# Editing a nanobody against the toxin RelG

Target sequence, toxin RelG (possibly a single domain of it): MKVYQVALERNAQKTLKKMDPQQARIIMAWIKKNLVGTDDPRRHGKGLVANHSGEWRYRIGDYRLIADIQDETITILILEIGHRRDIYK

Starting nanobody (VHH) sequence: EVQLVESGGGVVQPGGSLRLSCAASGFSYPIDGTYWYRQAAGIERELIASILEDGSTFYVDSVKGRFTISRDNSENTMYLQMNSLRAEDTGLYYCAATQRTEEYGIGLMYWGQGTLVTVSS

This is the structural model for those sequences.
Amino acid sequence: MKVYQVALERNAQKTLKKMDPQQARIIMAWIKKNLVGTDDPRRHGKGLVANHSGEWRYRIGDYRLIADIQDETITILILEIGHRRDIYK
Amino acid sequence: EVQLVESGGGVVQPGGSLRLSCAASGFSYPIDGTYWYRQAAGIERELIASILEDGSTFYVDSVKGRFTISRDNSENTMYLQMNSLRAEDTGLYYCAATQRTEEYGIGLMYWGQGTLVTVSS
């Protein structure tokens, strides 16, 4: 049974550092609850369409996470975190 | 700031060996895991080997038995020993590392710029 690890890319790390600390804590708690150790990284969220082939998007309230689900490394790599109006699609 | 710098790439004949190095600096937390990826022309980057803080290792089948990943914590340097190289091993090799945060289970990932390995007869 494959269980996924989560890692944050540099842009996602910077966004969390600049964000309101309470909101950042909510996002990190969601990631820990729903993504860390999951055997189904696609249970939540949805795939992005033609403009971002292969990327996955999770929604946490008004925020979105853009992820690269790397099945070969069993890793969910969080590329970007932002408010829905800033990461509009 | 955090930097990973690969070295040791080059041109080598089939059957030859190379040792890649990845020097790490600027980490504020202990390195949790280290990874080697490779990217052949026209192909997406693929993980080929990893070693975790506890010493456990992973290798993809295509390199198992030929490549050995290791790390030297005293020098903050990670290595990939590549033996019995084949033409299909040609590509750009990246090191990557995660540092452990205080919130266990979530890593902070950093990448090097890559070092080119060419295996040609």

The site on RelG included strand residues Gln5 through Glu9, Gln70 and Leu77, helix residues Arg10, Gln13 and Lys32, and loop residues Val36, Asn51, His52, Ser53, Glu72 and Thr73. Numbering runs sequentially along each chain and follows no antibody scheme.

Every structure and binding effect described here was computed, and none was measured. Each mutant was compared with the parent sequence, meaning the best design up to that point.

## 1. Ile106 to Val

Changing Ile106 to Val in the binder's CDR3 loop ranked better and was carried forward. The model had been unable to place the starting nanobody reliably, but Val106 settled against target Val6, Leu8 and Met28. Valine is one carbon smaller than isoleucine and may have fitted this hydrophobic patch more easily.

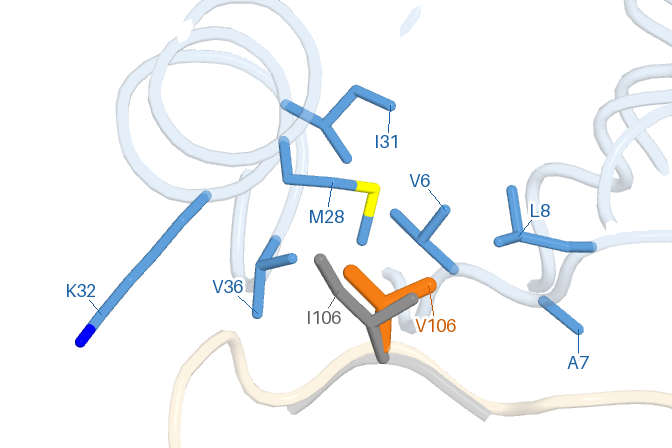
Ile106 to Val, with the old side chain in gray, the new one in orange and target residues, including Val6, Leu8 and Met28, in blue. Each close-up shows one of several predicted models, with close polar atoms joined by dashes; some don't hold up in repeat predictions, and the text doesn't count them.

## 2. Arg100 to Tyr

The CDR3 edit Arg100 to Tyr ranked far worse and was dropped. Arginine had hydrogen-bonded to target Gln5, whereas the mutant had no dependable binding mode. A rigid aromatic ring may have been a poor substitute for arginine's flexible reach and charge.

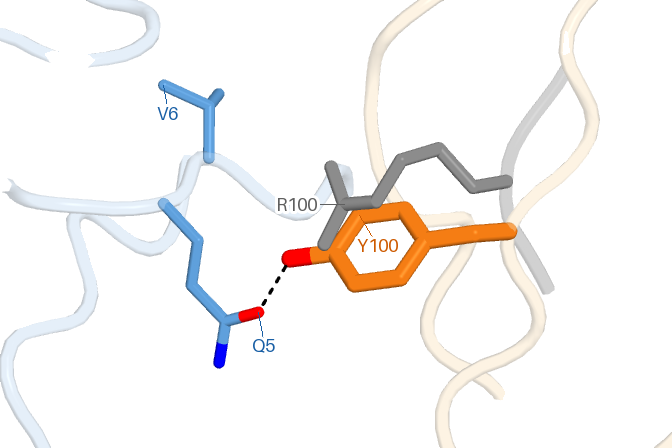
Arg100 to Tyr beside target Gln5 and Val6.

## 3. Tyr104 to Phe and Gly105 to Ile

Together, Tyr104 to Phe and Gly105 to Ile in CDR3 were predicted to be severely damaging, so neither was kept. Tyr104 had rested against target Met28, Ala29 and Lys32, while Gly105 grazed target Val6 and Val36. The mutant could not be placed with confidence. A branched side chain replacing glycine may have restricted the loop, but this pair did not separate the two effects.

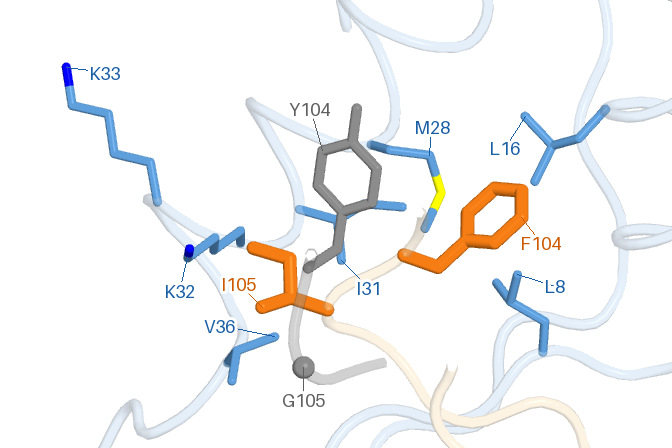
Tyr104 to Phe and Gly105 to Ile, laid onto the earlier pose, with target residues including Met28, Lys32 and Val36.

## 4. Glu103 to Gly

With Glu103 changed to Gly in CDR3, the nanobody underperformed in silico, and the parent sequence stood. Glu103 had hydrogen-bonded to target Lys32 through its backbone, and the mutant's placement was uncertain. Glycine retains those backbone atoms, so the cost may have come from a looser loop or the missing charge.

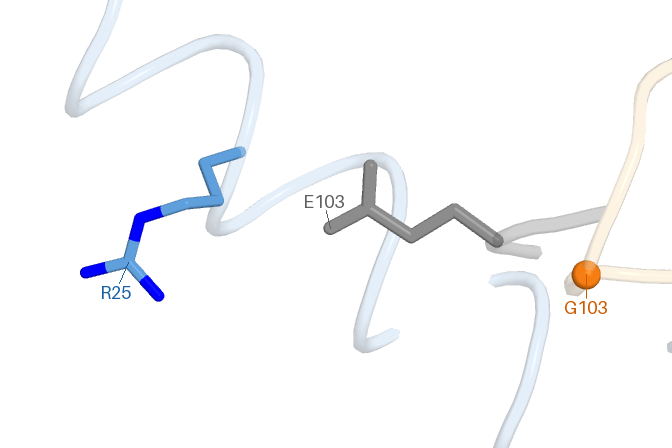
Glu103 to Gly, shown with target Arg25.

## 5. Gly107 to Leu

Gly107 to Leu in CDR3 was predicted to boost binding and joined the parent sequence. Glycine already formed backbone-to-backbone hydrogen bonds with target Val6 and Leu8, as neighboring strands do in a sheet. Leucine preserved them and laid its side chain across target Gln5 and Ala7, probably burying surface that glycine left open. Elsewhere, binder Tyr110 gained contact with target Gln13, and binder Leu47 lost contact with target Thr73.

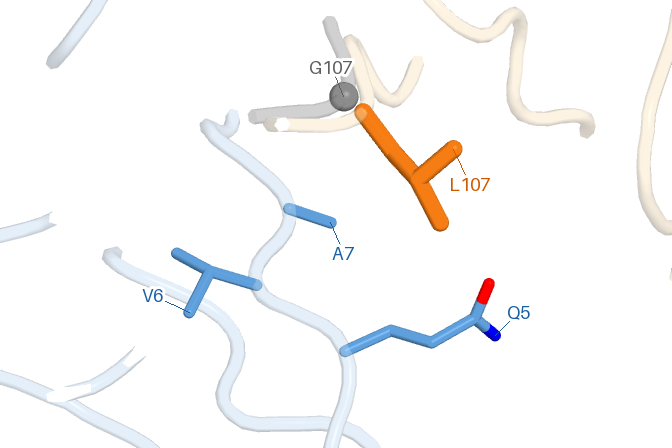
Gly107 to Leu alongside target Gln5, Val6 and Ala7.

## 6. Tyr35 to Gly and Leu107 to Trp

The mutant combining Tyr35 to Gly in CDR1 with Leu107 to Trp ranked worse and was set aside. Trp107 kept the backbone pairing, covered target Gln5, Val6 and Ala7, and hydrogen-bonded to Gln5. Binder Met109 also gained a backbone bond with target Arg10. However, Gly35 lost the tyrosine's contact with target Thr73, and binder Arg100 lost its bond to Gln5. Either edit could have caused the decline.

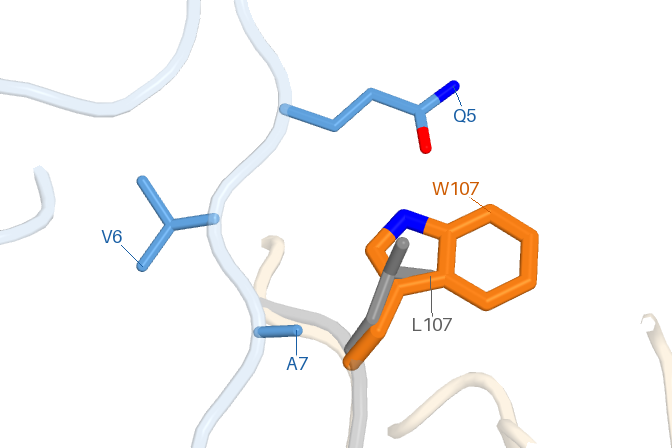
Leu107 to Trp with target Gln5, Val6 and Ala7.

## 7. Tyr104 to Met

Tyr104 to Met left the ranking about the same and was not adopted. Methionine gave up the ring's contacts with target Met28, Ala29 and Lys32 and only brushed Val36. Binder Glu103 gained a salt bridge with target Lys32, and binder Gly105 paired with the backbone of target Val6. These gains may have offset the losses, which also included binder Arg100's bond to target Gln5 and binder Val106's contact with Val6.

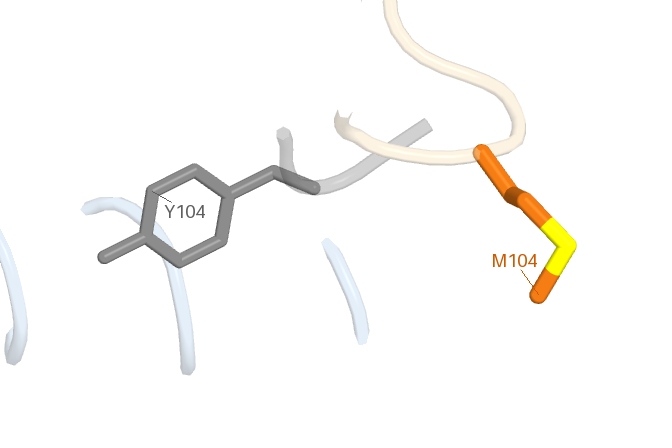
Tyr104 to Met, with the old binder laid onto the new pose and no target residue close enough to draw.

## 8. Met109 to Phe

Replacing Met109 with Phe in CDR3 was predicted to be advantageous, and the edit was retained. Both residues paired with the backbone of target Leu8 and touched target Leu77. Phenylalanine added packing against target Glu9, although a backbone bond to target Gln13 disappeared. Its flat ring plausibly covered Leu77 and the nonpolar stem of Glu9 more fully.

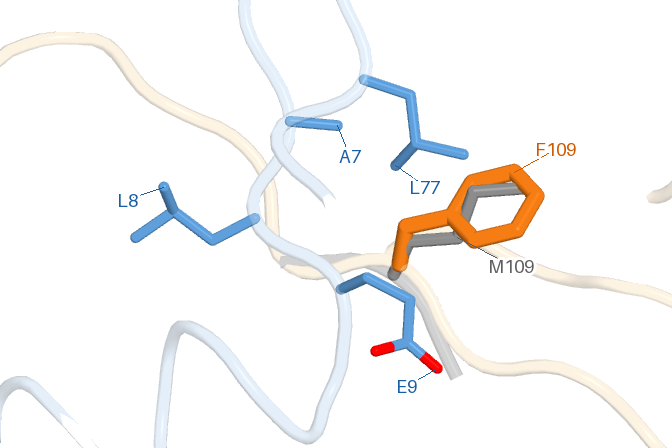
Met109 to Phe among target Ala7, Leu8, Glu9 and Leu77.

## 9. Tyr104 to Phe and Phe109 to Arg

Tyr104 to Phe with Phe109 to Arg made the nanobody less likely to bind, by the model, and the pair was rejected. Phe104 lay much where tyrosine had, against target Met28 and Lys32, and also met Ala29. Arg109 held on to target Leu8 and Leu77 and made a backbone bond to Gln13, but no longer covered Glu9 and formed no salt bridge with it.

Binder Val2, Tyr35 and Tyr37 lost their contacts with target Arg10, Thr73 and Gln70, respectively, while binder Glu103 and Trp111 gained polar links to target Arg25 and Glu9. Losing the ring at 109 was a plausible cause, though that edit was not tested alone.

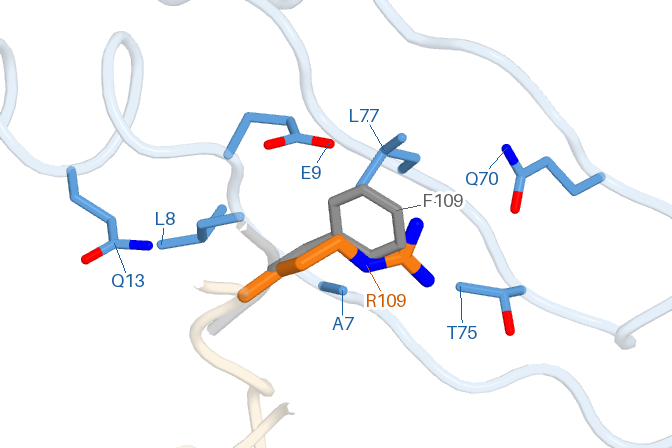
Phe109 to Arg with target residues including Leu8, Glu9, Gln13 and Leu77.

## 10. Leu107 to Pro

Leu107 to Pro was predicted to diminish binding, so leucine stayed. The backbone bond with target Leu8 survived, but the one with Val6 vanished, along with the packing against Gln5 and Ala7. Proline has no amide hydrogen to donate, which probably broke the strand pairing. Binder Tyr104 also shifted toward target Leu8 and Leu16.

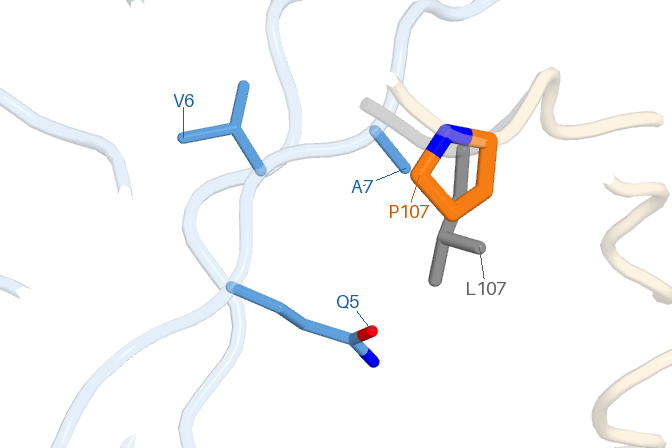
Leu107 to Pro next to target Gln5, Val6 and Ala7.

## 11. Leu107 to His

Leu107 to His was predicted to be tolerated, ranking level with the parent sequence without replacing it. Histidine maintained the backbone pairing and the contacts with target Gln5 and Ala7, adding a hydrogen bond to Gln5. Binder Val106 lost contact with target Leu8. A polar ring could apparently stand in for leucine when it covered the same surface.

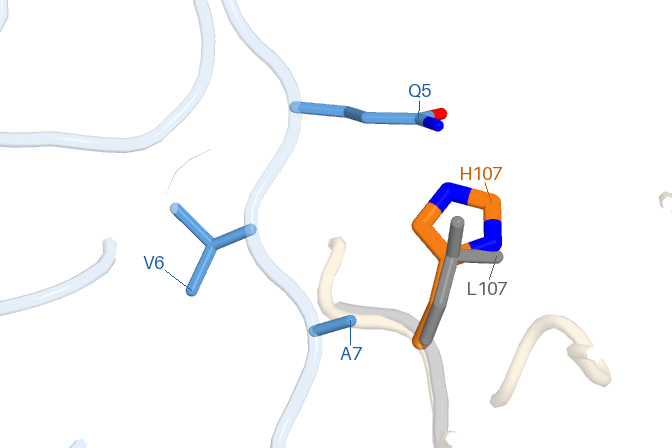
Leu107 to His beside target Gln5, Val6 and Ala7.

## 12. Tyr110 to His

The CDR3 mutant Tyr110 to His ranked worse and was discarded. Tyrosine had leaned against target Arg10 and Gln13 and hydrogen-bonded to the latter, whereas histidine only skimmed Gln13. The smaller ring probably lacked the necessary reach. Binder Phe109 gained a backbone bond to Gln13, but binder Val2 and Tyr104 lost contacts with target Arg10 and Lys32, respectively.

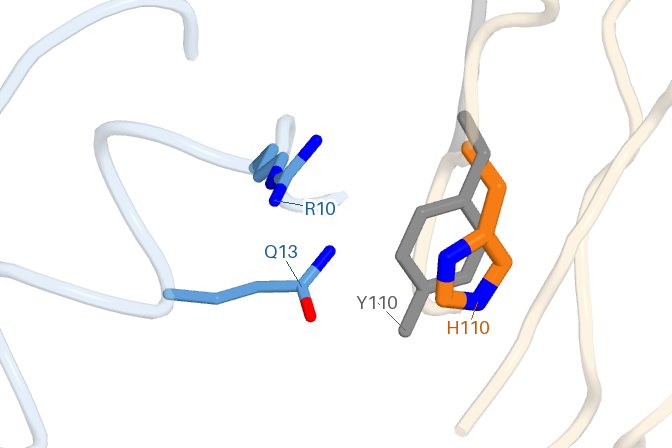
Tyr110 to His with target Arg10 and Gln13.

## 13. Tyr104 to Gln

Changing Tyr104 to Gln made little difference in silico, and tyrosine remained. Like methionine, glutamine left target Met28 and Lys32 for a glancing contact with Val36. Binder Glu103 again formed a salt bridge with Lys32, and binder Gly105 paired with target Val6 as binder Val106 lost contact with it. Binder Phe109 added a backbone bond with target Arg10. The loop seemed to have alternative arrangements of similar merit.

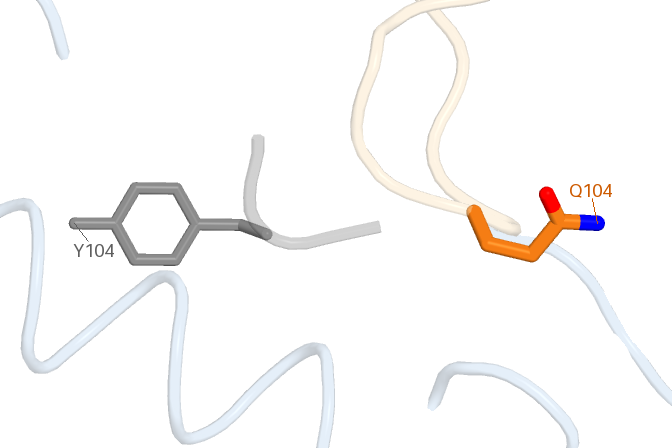
Tyr104 to Gln, with the old binder laid onto the new pose and no target residue within drawing range.

## 14. Leu52 to Ser and Tyr104 to Phe

Leu52 to Ser in CDR2, combined with Tyr104 to Phe, outperformed the parent sequence in silico, and both edits were carried forward. Neither residue at 52 touched RelG consistently. Phe104 exchanged target Met28 and Lys32 for a light touch on Val36. Binder Glu103 lay against Lys32 and formed a salt bridge with it, while binder Gly105 paired with target Val6 and binder Val106 lost its contact there.

Similar rearrangements had brought no gain in mutants 7 and 13, so the contacts did not explain the improvement, and neither edit could be credited alone.

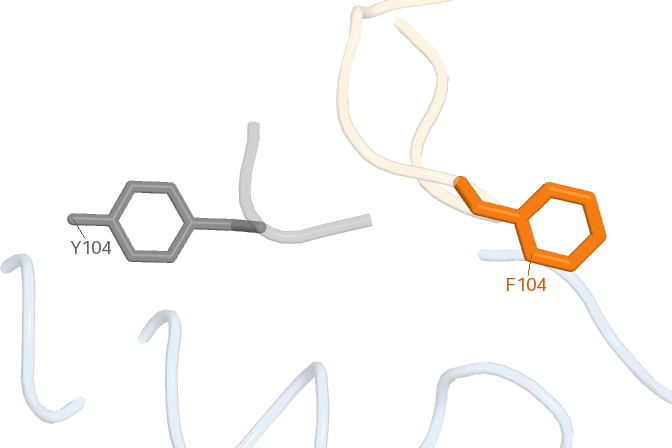
Tyr104 to Phe, with the old binder laid onto the new pose and no target residue near enough to show.

## 15. Leu107 to Asn

Leu107 to Asn was predicted to diminish binding sharply and was not kept. Asparagine preserved the backbone pairing and the contact with target Ala7, but hydrogen-bonded to target Gln5 instead of packing against it. Histidine had done both, which suggested that covering Gln5 mattered more than bonding to it. Binder Phe104 also moved onto target Leu8, Leu16 and Lys17, while binder Glu103 and Gly105 lost their links to target Lys32 and Val6.

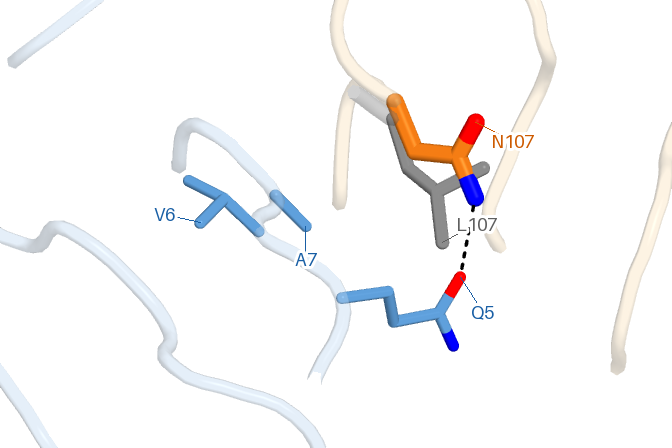
Leu107 to Asn alongside target Gln5, Val6 and Ala7.

## 16. Gln99 to Glu

Gln99 to Glu in CDR3 ranked about the same, leaving the parent sequence unchanged. Neither side chain made lasting contact with RelG, so the added charge presumably had little to attract or repel.

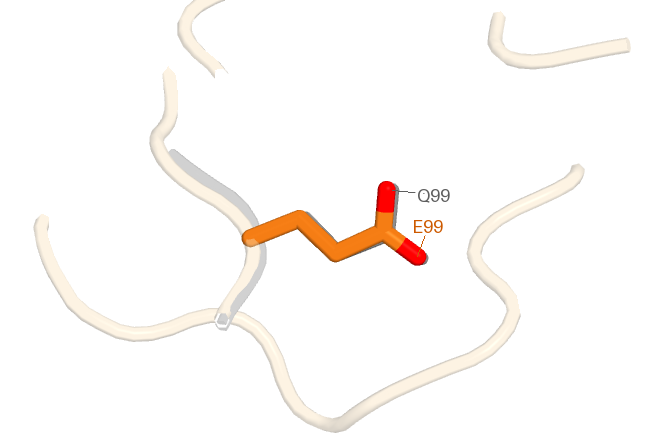
Gln99 to Glu, with no target residue close enough to draw.

## 17. Asp54 to Ser

The CDR2 edit Asp54 to Ser was predicted to be neutral and was not taken up. This position had no stable partner on the target before or after, which probably explained why removing its charge mattered little.

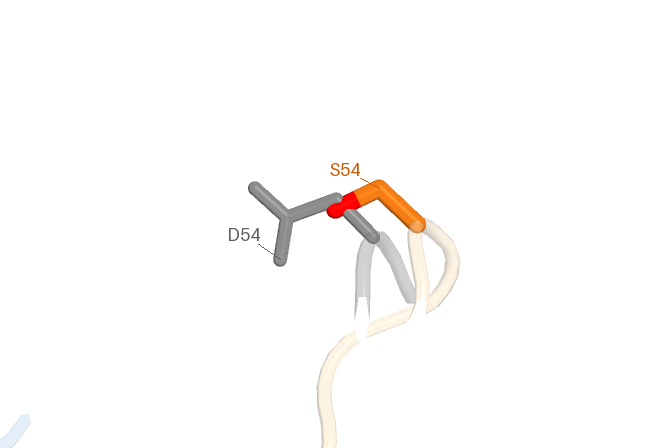
Asp54 to Ser, with no target residue near enough to appear.

## 18. Phe58 to His

With Phe58 changed to His in CDR2, the nanobody was about as likely to bind, by the model, and phenylalanine stayed. Packing against target Glu72 dwindled to a faint touch, suggesting that this contact contributed little.

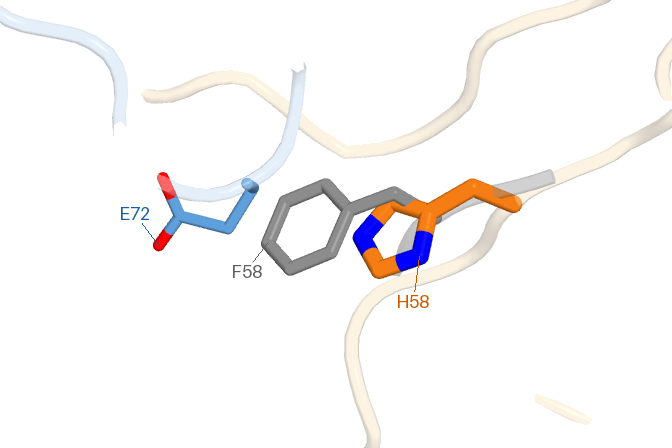
Phe58 to His beside target Glu72.

## 19. Ser50 to Ile and Leu107 to Ile

Ser50 to Ile in CDR2 plus Leu107 to Ile underperformed in silico, and neither was retained. Position 50 still only grazed target Thr73, and Ile107 reproduced leucine's contacts along target Gln5 through Leu8. Binder Phe58 lost its packing against target Glu72, but weakening that contact had been tolerated in mutant 18. The contacts therefore offered no clear explanation, and either edit could have been responsible.

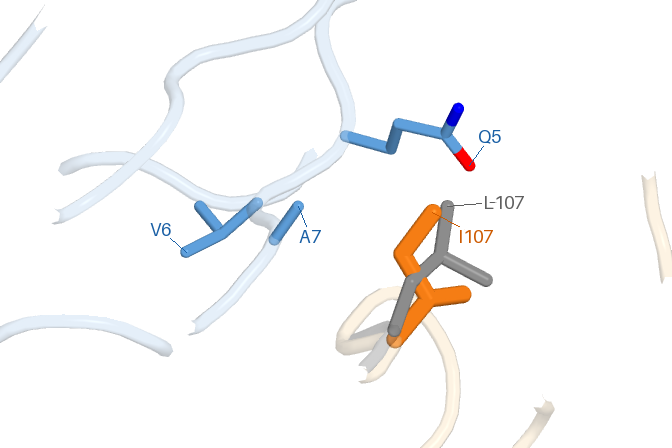
Leu107 to Ile with target Gln5, Val6 and Ala7.

## The final design and what RelG wants from a binder

Mutant 14 was the best design overall, carrying Leu52 to Ser, Tyr104 to Phe, Ile106 to Val, Gly107 to Leu and Met109 to Phe. It ranked far better than the start, and its interface was predicted with confidence.

Final sequence: EVQLVESGGGVVQPGGSLRLSCAASGFSYPIDGTYWYRQAAGIERELIASISEDGSTFYVDSVKGRFTISRDNSENTMYLQMNSLRAEDTGLYYCAATQRTEEFGVLLFYWGQGTLVTVSS

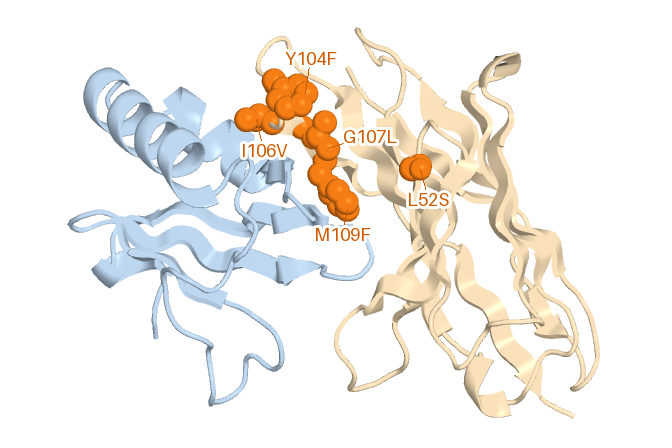
The whole final complex, with the target in pale blue, the binder in pale orange and side chains that differ from the start as orange spheres.

The predictions favored a CDR3 that paired with RelG like an extra strand, with the backbones of binder Gly105, Leu107 and Phe109 bonding along target Val6 and Leu8. Position 107 did best with a side chain covering target Gln5 and Ala7, either leucine or histidine. Phenylalanine suited 109, over target Glu9 and Leu77, and tyrosine suited 110, against target Arg10 and Gln13. The model also preferred valine at 106, arginine at 100 and glutamate at 103, which ended in a salt bridge with target Lys32.

Around this core, binder Glu1 and Val2 engaged target Arg10, while binder Tyr35, Tyr37, Leu108 and Trp111 met target Thr73, Gln70, Gln13 and Glu9, respectively. Binder positions 54, 58, 99 and 104 tolerated the single edits tried.

The predictions argued against proline or asparagine at 107, histidine at 110, tyrosine at 100 and glycine at 103. Glycine at 35, isoleucine at 50, 105 or 107, tryptophan at 107 and arginine at 109 appeared only in unfavorable pairs, so their individual effects remained uncertain.